Reshaping an antibody interface on a bacterial host attachment protein

The surface covered by this antibody Fv was a stretch of beta strands on the host attachment protein from Erythrobacteraceae, flanked by a helix and a short loop. No assay was performed, so every structure and every effect on binding here is a model's prediction.

Target sequence: MKIATGTLVMAMDGSKAHLFKNAGDTQKPLLEPISSHQAANPRSSEQGTDRPGRSFSSGSPRRSAMGETDLHDLAETDFVREASQLLDKTQQEHDRGVILLASPTVLGEFRKCCPERLRPSILAEIGKDVVNHAPDKIVSIIDAVDG

Starting antibody: VH: EVQLVQSGAEVKKPGASVKVSCKASGYTFDFYTIYWVRQAPGQGLEWIGEIFVLFGRKNFNEKFKSRATLTVDTSTSTAYLELSSLRSEDTAVYYCARDEALAYWGQGTLVTVSS VL: DIQMTQSPSSLSASVGDRVTITCKASQNINYNLAWFQQKPGKAPKGLIYSASFLQSGVPSRFSGSGSGTDFTLTISSLQPEDFATYYCQQTYFIPRTFGQGTKVEIK

A model of the two together, with the target as the first chain:
């Protein structure tokens, strides 16, 4: 999809968020940073990526050992709520559409806490964790999405 | 225009505390992280910590964590660094700066710690 | 903590020269690198963000490149106002860390 001038772009995971605006045009987008927000250092092995093999569908012993996962999920949920509030306030100031990029899990948490006022301004939710990608790579990923 | 204006120079004795202010203008204060960085005479830059204004979330260089306090007053758009238990090696220029790219910096506050 | 190592520590160059400064991170920091300029007695000024993108108002003779652990700041045609010390900083890890600086002197 094309990125209109002034469109806000947020790339995030469970512990870091980068907020940009397109200071360019649809032909030559330029993601200019607005702000960033980071929680304390996340767990080194699970930086906003999928964790294959985790399941809550059985009564296995894994449920009894989920203490670390529960604490990580609570910290992630709190951070996603903060990022949604930042995005809402920034959108109010800029009055532009928003594109959000995060893993499917983080997008799920975002949808639970997204302010109602913000929802109509969300142009797209892209299920890719790109928080550590350069701005031009983020643009390429957005451009590849069918609009 | 974006401006960060810091409080004036300070002279302190070892064991004292100092509180440096950083008043922001020209932008919406709440949406940004304020970084605190220091530079000892003739030396490079050292990151002390950061505070995300909207939520008061803080990250510290472990070297300073036990002695540094970061606060904000959103009603005056002012950030504060308080450094306690001062030592002579804390003599430095202390800077505030905005966001992770550090595009905007205060003019600096010289803190001198001497007997 | 991530060590950021700049090379050279200092250099002398003439107006119009192409100047290259390198910055090496002790671990992979992806693109999370910024470059700063500091003139004597002044606060630092941001030049480059995300390794290669110019801050607003920075002259186009400045450019940045690199990713992972190896990064470069280039001044394509040195001007008298470019006499300064240059620092890199990584923002991928907490604590944030700076390179030791590169002093550029004009002959």
């Amino acid at each position: 999809m094309k990125i209109a001038t002034g469109t806000l772009v947020m790339a995030m995971d469970g512990s870091k968020a980068h907020l940009f605006k397109n200071a360019g045009d649809t032909q030559k987008p330029l993601l200019e940073p607005i702000s960033s927000h980071q929680a304390a250092n996340p767990r080194s092995s699970e930086q906003g990526t999928d964790r294959p093999g985790r399941s809550f569908s059985s009564g296995s012993p894994r449920r009894s050992a989920m203490g670390e996962t529960d604490l990580h999920d609570l910290a992630e949920t709190d951070f996603v709520r903060e990022a949604s509030q930042l995005l809402d306030k920034t959108q109010q100031e800029h009055d532009r559409g928003v594109i959000l990029l995060a893993s499917p899990t983080v997008l799920g948490e975002f949808r639970k806490c997204c302010p109602e006022r913000l929802r109509p301004s969300i142009l797209a939710e892209i299920g890719k964790d790109v928080v550590n990608h350069a701005p031009d790579k983020i643009v390429s990923i957005i451009d590849a999405v069918d609009g | 225009e974006v401006q960060l204006v810091q409080s004036g120079a300070e002279v302190k004795k070892p064991g004292a505390s100092v509180k440096v202010s950083c008043k922001a203008s020209g932008y919406t204060f709440d949406f940004y992280t304020i970084y605190w960085v220091r530079q000892a005479p003739g030396q490079g830059l050292e990151w002390i910590g950061e505070i995300f204004v909207l939520f008061g979330r803080k990250n510290f260089n472990e070297k300073f964590k036990s002695r540094a306090t970061l606060t904000v007053d959103t009603s005056t758009s002012t950030a504060y660094l308080e450094l306690s238990s001062l030592r002579s090696e804390d003599t430095a220029v202390y800077y505030c700066a905005r966001d992770e790219a550090l595009a905007y910096w205060g003019q600096g506050t010289l803190v001198t710690v001497s007997s | 903590d991530i060590q950021m190592t700049q090379s050279p520590s200092s250099l002398s160059a003439s107006v119009g020269d192409r100047v290259t400064i390198t910055c090496k991170a002790s671990q992979n920091i992806n693109y999370n690198l910024a470059w700063f300029q500091q003139k004597p007695g002044k606060a630092p000024k941001g030049l480059i963000y995300s390794a290669s993108f110019l801050q607003s108002g920075v002259p186009s003779r400045f450019s940045g490149s690199g990713s992972g652990t190896d990064f470069t700041l280039t001044i394509s045609s040195l001007q008298p106002e470019d006499f300064a010390t240059y620092y890199c900083q990584q923002t991928y890890f907490i604590p944030r860390t700076f390179g030791q600086g590169t002093k550029v002197e004009i002959k």

Antibody residues are marked HC (heavy chain) or LC (light chain), and unmarked residues belong to the target. Numbering runs sequentially along each chain. A script made each candidate by editing the best design so far, called the parent.

Candidate 1 changed LC Tyr31, which lay against loop residue Ala134, to Trp, and LC Arg96, which hydrogen-bonded to strand residue Gln38, to Trp. Predicted affinity fell sharply. The antibody could not be placed reliably on the target, leaving no contacts to explain the loss.

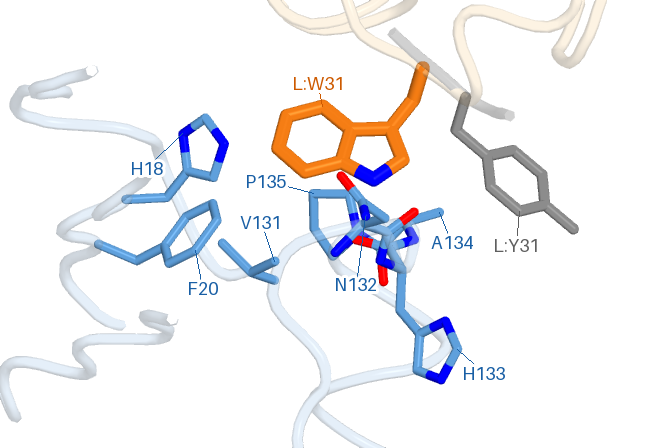
LC Tyr31 to Trp, with the old side chain gray, the new one orange, and target residues including His18, Phe20 and Ala134 blue. In every panel, a dashed line is a polar contact in that particular model; a bond that most other predictions lack is treated as absent in the text.

Candidate 2 combined HC Arg57 to Tyr with LC Ser50 to Met. The arginine had touched His37 and Ala39 and formed a salt bridge with Glu82 on the helix, while the serine touched Pro135. The calculation strongly disfavored the pair. Methionine kept the Pro135 contact, and tyrosine added Arg51 and Phe79 but offered Glu82 only a hydrogen bond. Losing the charge pair may have outweighed the extra packing.

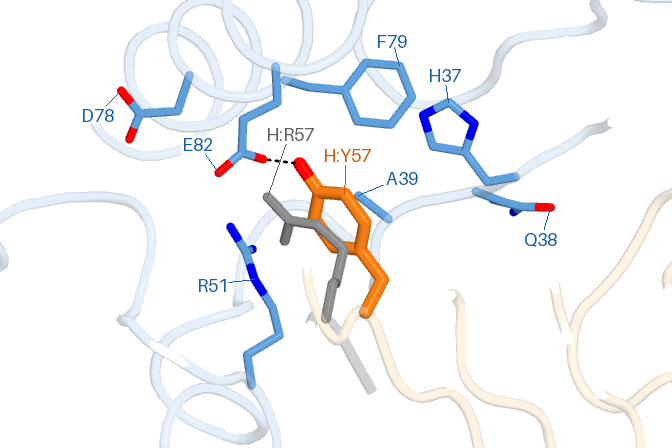
HC Arg57 to Tyr beside target His37, Ala39, Phe79 and Glu82.

Candidate 3 made three edits: HC Phe31 to Tyr, LC Tyr31 to Leu and, in the framework, LC Tyr49 to Arg. The phenylalanine had rested on helix residues Leu86, Lys89, Thr90 and Glu93, and the tyrosines on Ala134 and Pro33, respectively. The modelled interaction became much weaker. HC Tyr31 gained hydrogen bonds to the helix but left Leu86, LC Leu31 kept Ala134, and LC Arg49 bonded to the Pro33 backbone. Burying polar groups may have cost more than their bonds repaid.

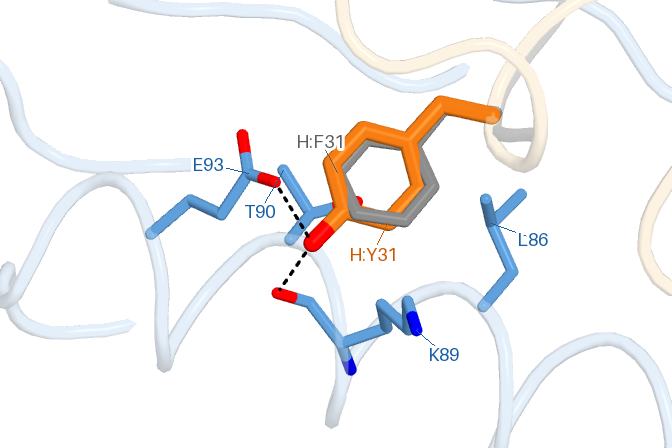
HC Phe31 to Tyr with target Leu86, Lys89, Thr90 and Glu93.

Candidate 4 edited CDR-L3, taking LC Thr91 to Ile and LC Arg96 to Thr. The original threonine had grazed Lys16 and Gln38, the arginine's hydrogen-bond partner. Predicted affinity was far lower. Isoleucine only brushed Gln38, and LC Thr96 made no lasting contact. A short, branched side chain may have filled the arginine's space poorly, though neither edit was tested alone.

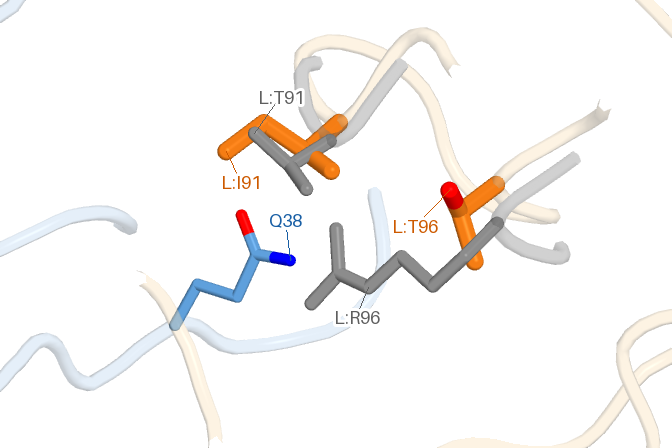
LC Thr91 to Ile and LC Arg96 to Thr near target Gln38.

Candidate 5 took HC Phe31, on the helix, to Ser, and LC Tyr31, on Ala134, to Gln. It was predicted to bind much worse. No dependable arrangement of the complex emerged, so the cause was uncertain, but removing both rings plausibly sacrificed too much nonpolar surface.

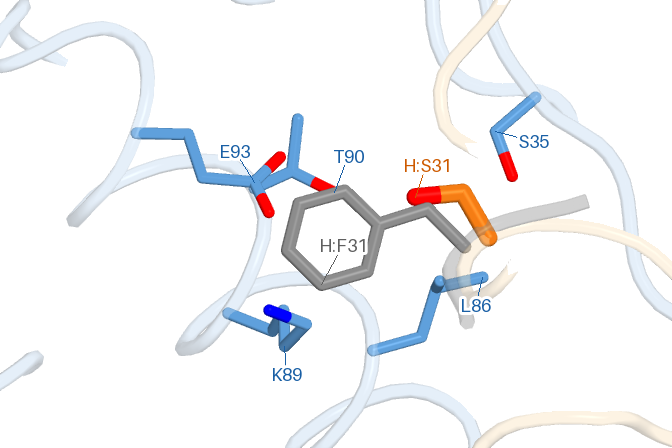
HC Phe31 to Ser with target Ser35, Leu86, Lys89 and Glu93.

Candidate 6 carried HC Phe55 to Val, HC Ala101 to Lys and LC Asn30 to Tyr. The phenylalanine had covered Glu82 and Gln85, the alanine had no regular partner, and the asparagine skimmed Asn132. Predicted affinity rose, and this became the parent. Valine retained Glu82, tyrosine settled against Asn132, and the CDR-H3 lysine touched Pro33 and formed a salt bridge with Glu32. Engaging two nearly idle positions probably helped, although their shares could not be separated.

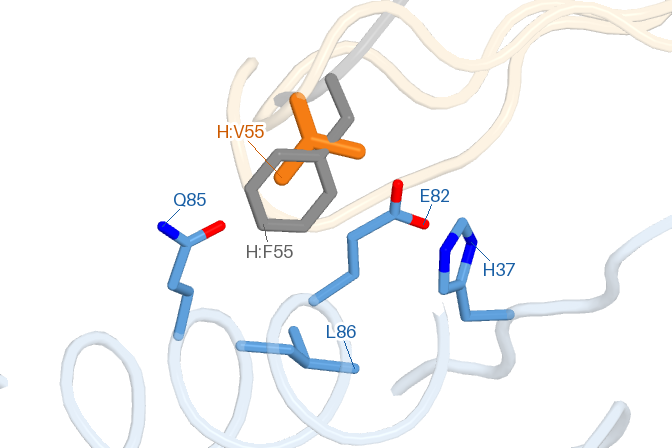
HC Phe55 to Val beside target Glu82, Gln85 and Leu86.

Candidate 7 changed HC Lys58 to Pro, HC Glu100 to Asp and LC Tyr92 to Phe. The lysine had no stable contact, the glutamate touched Ile34, and the tyrosine lay against Lys16 and Asn132 while its backbone bonded to Lys16 and Gln38. Predicted affinity dropped steeply. Phenylalanine preserved the tyrosine's contacts, so suspicion fell on the heavy chain: aspartate scarcely reached Ile34, and proline may have strained CDR-H2.

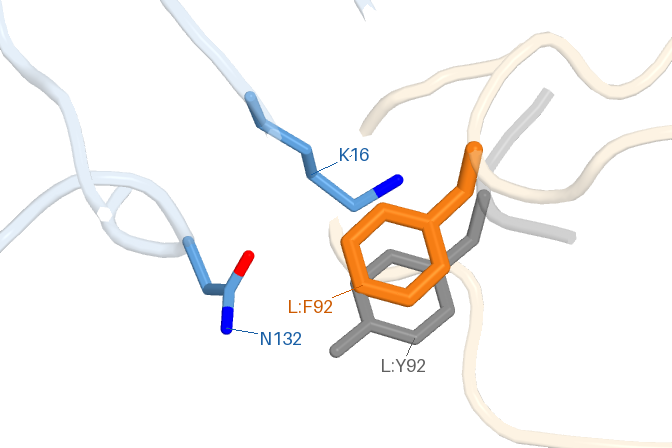
LC Tyr92 to Phe with target Lys16 and Asn132.

Candidate 8 paired HC Asn59 to Phe with HC Lys101 to Gly. The asparagine had hydrogen-bonded to the backbones of Gln38 and Ala40, and the lysine had engaged Glu32 and Pro33. The calculation disfavored the result. Phenylalanine lay across Gln38 through Ala40 without those bonds, and glycine lost contact. Added packing apparently could not replace the polar interactions.

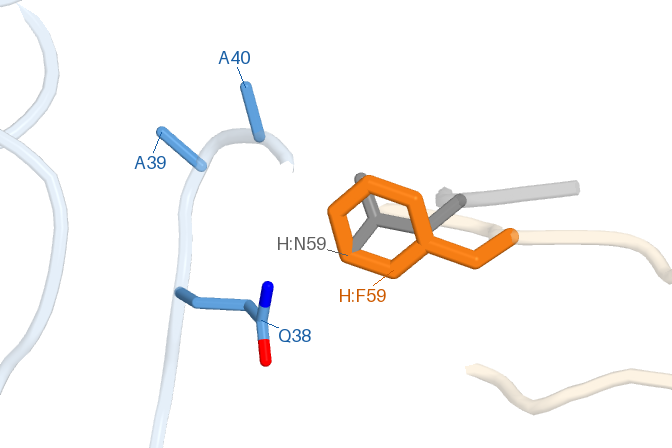
HC Asn59 to Phe beside target Gln38, Ala39 and Ala40.

Candidate 9 joined LC Tyr31 to Gly with LC Tyr92 to Phe. The first tyrosine had spanned Asn132 through Ala134 and bonded to the His133 backbone, while the second contacted Lys16, Gln38 and Asn132. The modelled interaction weakened. Phenylalanine again kept every contact, whereas glycine kept none, making the uncovered loop the likelier cause.

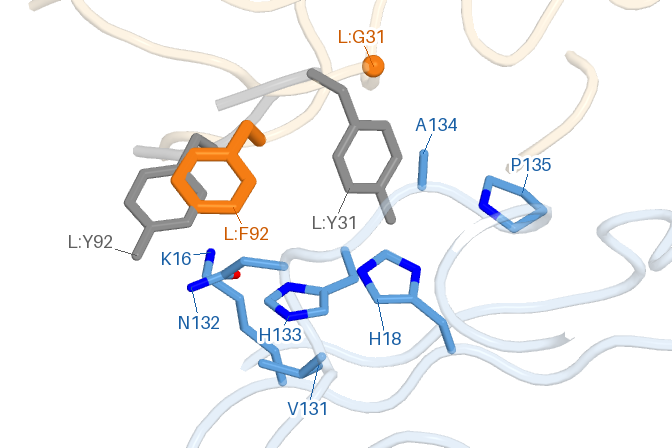
LC Tyr92 to Phe and LC Tyr31 to Gly near target Lys16, Asn132, His133 and Ala134.

Candidate 10 brought HC Leu54 to Trp and LC Ile94 to Val. The leucine had touched Gln85, Leu86 and Lys89, and the isoleucine Gln38 and Ala40. Predicted affinity hardly moved, and the parent stayed. Tryptophan reached His37 and bonded to the Glu82 backbone but left Gln85, while valine lost Gln38. Gains and losses may have cancelled.

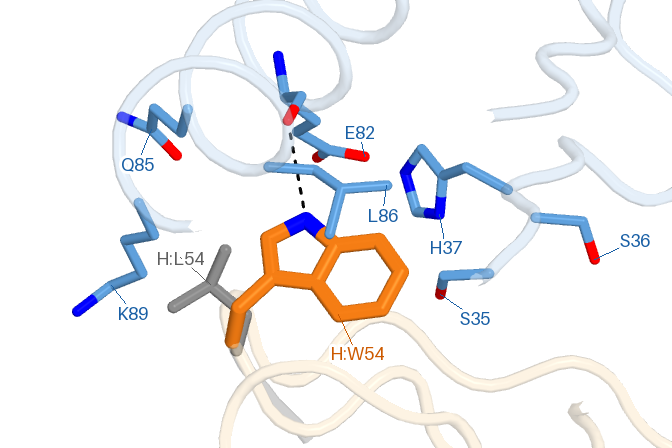
HC Leu54 to Trp among target His37, Glu82, Leu86 and Lys89.

Candidate 11 changed HC Asn59, bonded to the Gln38 and Ala40 backbones, to Tyr, and LC Tyr30, resting on Asn132, to Thr. It was predicted to bind far worse. The antibody shifted, HC Tyr59 merely leaned on Ala39 and Ala40, and threonine let go of Asn132. As in candidate 8, a ring had displaced the asparagine's hydrogen bonds, suggesting they mattered, though each case included a second edit.

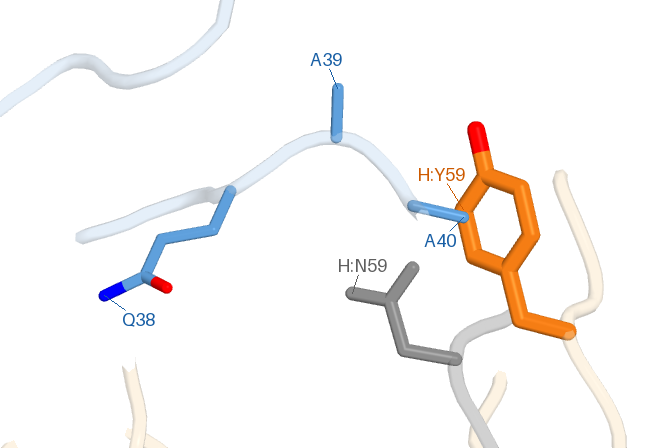
HC Asn59 to Tyr with target Gln38, Ala39 and Ala40.

Candidate 12 took LC Tyr31, spanning Asn132 through Ala134, to Val, and LC Arg96, bonded to Gln38, to Gln. The calculation showed no real preference, so neither edit was kept. Valine held only Ala134 and glutamine just grazed Gln38, but HC Glu50 picked up a hydrogen bond to Gln38. That compensation may explain why losing the arginine was tolerated here.

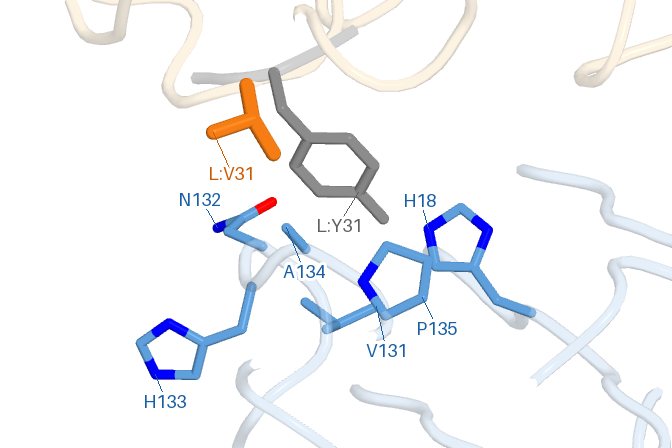
LC Tyr31 to Val beside target Asn132, His133 and Ala134.

Candidate 13 changed the same loop-covering LC Tyr31 to Trp, along with LC Phe93, which had no persistent contact, to Ser. The modelled interaction grew stronger, and both edits entered the parent. Tryptophan extended to strand residues His18 and Phe20, kept Ala134 and bonded to the Asn132 and His133 backbones, while serine only brushed Gln38. The larger ring plausibly helped by bridging strand and loop. Candidate 1's predicted loss may therefore have come from LC Trp96 or the different parent.

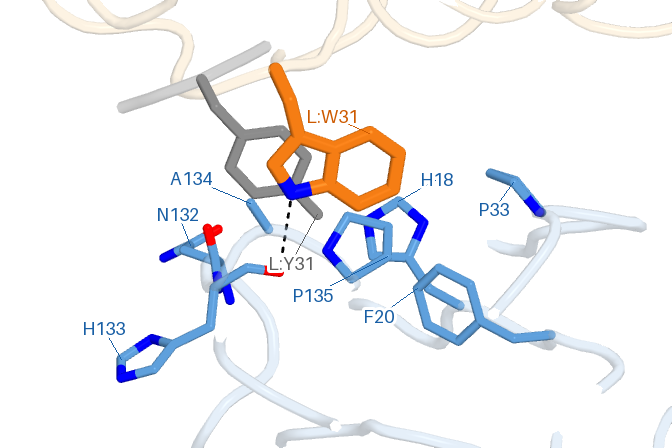
LC Tyr31 to Trp with target His18, Phe20, His133 and Ala134.

Candidate 14 combined HC Phe31 to Leu with LC Thr91 to Ser. The phenylalanine by then touched only Lys89 and Glu93, and the threonine skimmed Gln38. Predicted affinity was higher, making this the parent. Leucine recovered Thr90, while nearby HC Asp30 formed a salt bridge with Lys89 and HC Thr28 regained a hydrogen bond to Glu93. Serine's contact was unchanged. A smaller but still nonpolar side chain may have seated CDR-H1 more snugly on the helix.

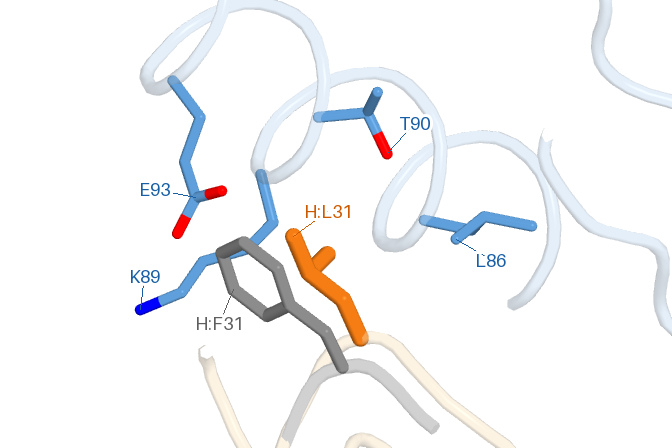
HC Phe31 to Leu beside target Lys89, Thr90 and Glu93.

Candidate 15 changed LC Asn32, lightly touching His18, to Met, and LC Tyr92, whose backbone bonded to Lys16 and Gln38, to Phe. Predicted affinity was about level, and the parent remained. Methionine met His18 and Asn132, and phenylalanine kept both bonds while leaning on Lys16. The contacts did not explain why the extra packing brought no gain.

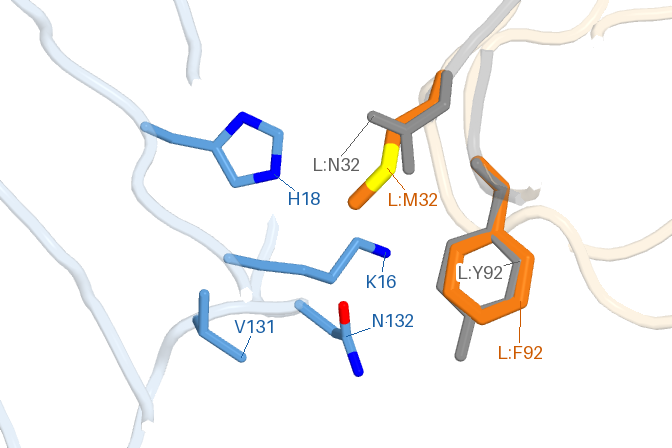
LC Tyr92 to Phe and LC Asn32 to Met near target Lys16, His18 and Asn132.

Candidate 16 took LC Tyr92, bonded to Lys16 and Gln38, to Ala, and LC Ile94, against Gln38 and Ala40, to Leu. The modelled interaction was essentially unchanged, and the edits were dropped. Both new residues reproduced the old contacts, suggesting that LC position 92 worked mainly through its backbone.

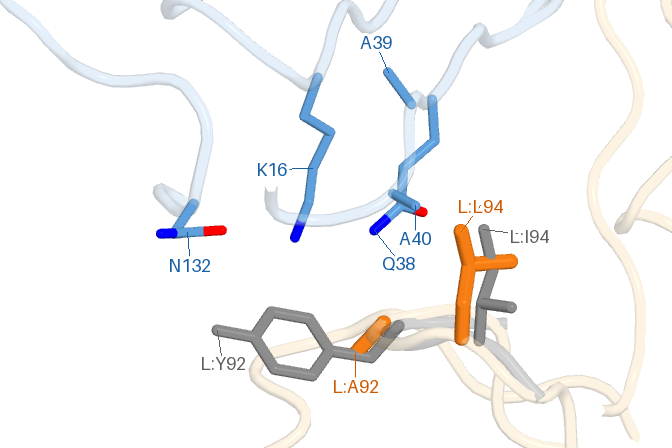
LC Ile94 to Leu and LC Tyr92 to Ala with target Lys16, Gln38 and Ala40.

The best design overall was candidate 14, predicted to bind far better than the start and with a confidently modelled interface. It carried HC Phe31 to Leu, HC Phe55 to Val, HC Ala101 to Lys, LC Asn30 to Tyr, LC Tyr31 to Trp, LC Thr91 to Ser and LC Phe93 to Ser.

Final antibody: VH: EVQLVQSGAEVKKPGASVKVSCKASGYTFDLYTIYWVRQAPGQGLEWIGEIFVLVGRKNFNEKFKSRATLTVDTSTSTAYLELSSLRSEDTAVYYCARDEKLAYWGQGTLVTVSS VL: DIQMTQSPSSLSASVGDRVTITCKASQNIYWNLAWFQQKPGKAPKGLIYSASFLQSGVPSRFSGSGSGTDFTLTISSLQPEDFATYYCQQSYSIPRTFGQGTKVEIK

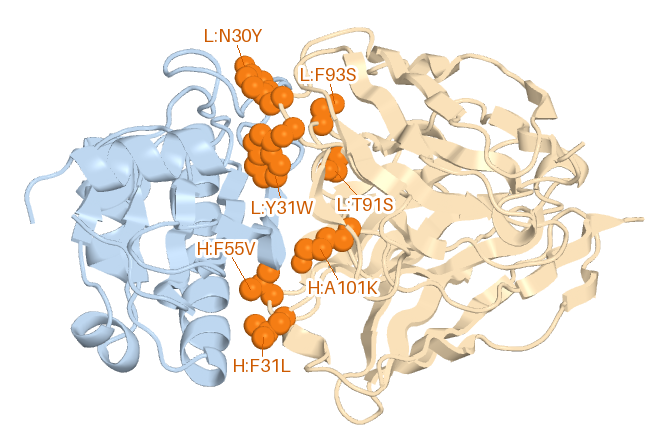
The final complex, with the target pale blue, the antibody pale orange and side chains that differ from the start as orange spheres.

Because edits always came in groups, the preferences at single positions remained inferences. On the helix, the predictions favored modest nonpolar side chains (HC Leu31, HC Leu54 and HC Val55) bordered by complementary charges, with HC Arg57 facing Glu82 and HC Asp30 facing Lys89. Along the strand they favored polar partners: HC Asn59 for the target's backbone and HC Lys101 near Glu32 and Ile34. At the loop they favored aromatics, with LC Tyr30 on Asn132 and LC Trp31 reaching to His18 and Phe20. LC positions 92 and 94 were more forgiving.

The calculation disfavored candidates with polar residues at HC 31, tyrosine at HC 57, proline at HC 58 alongside aspartate at HC 100, rings at HC 59, glycine at HC 101 or LC 31, or tryptophan or threonine at LC 96. Candidates that traded a salt bridge or hydrogen bonds to the strand's backbone for a bulky ring were repeatedly predicted to bind worse.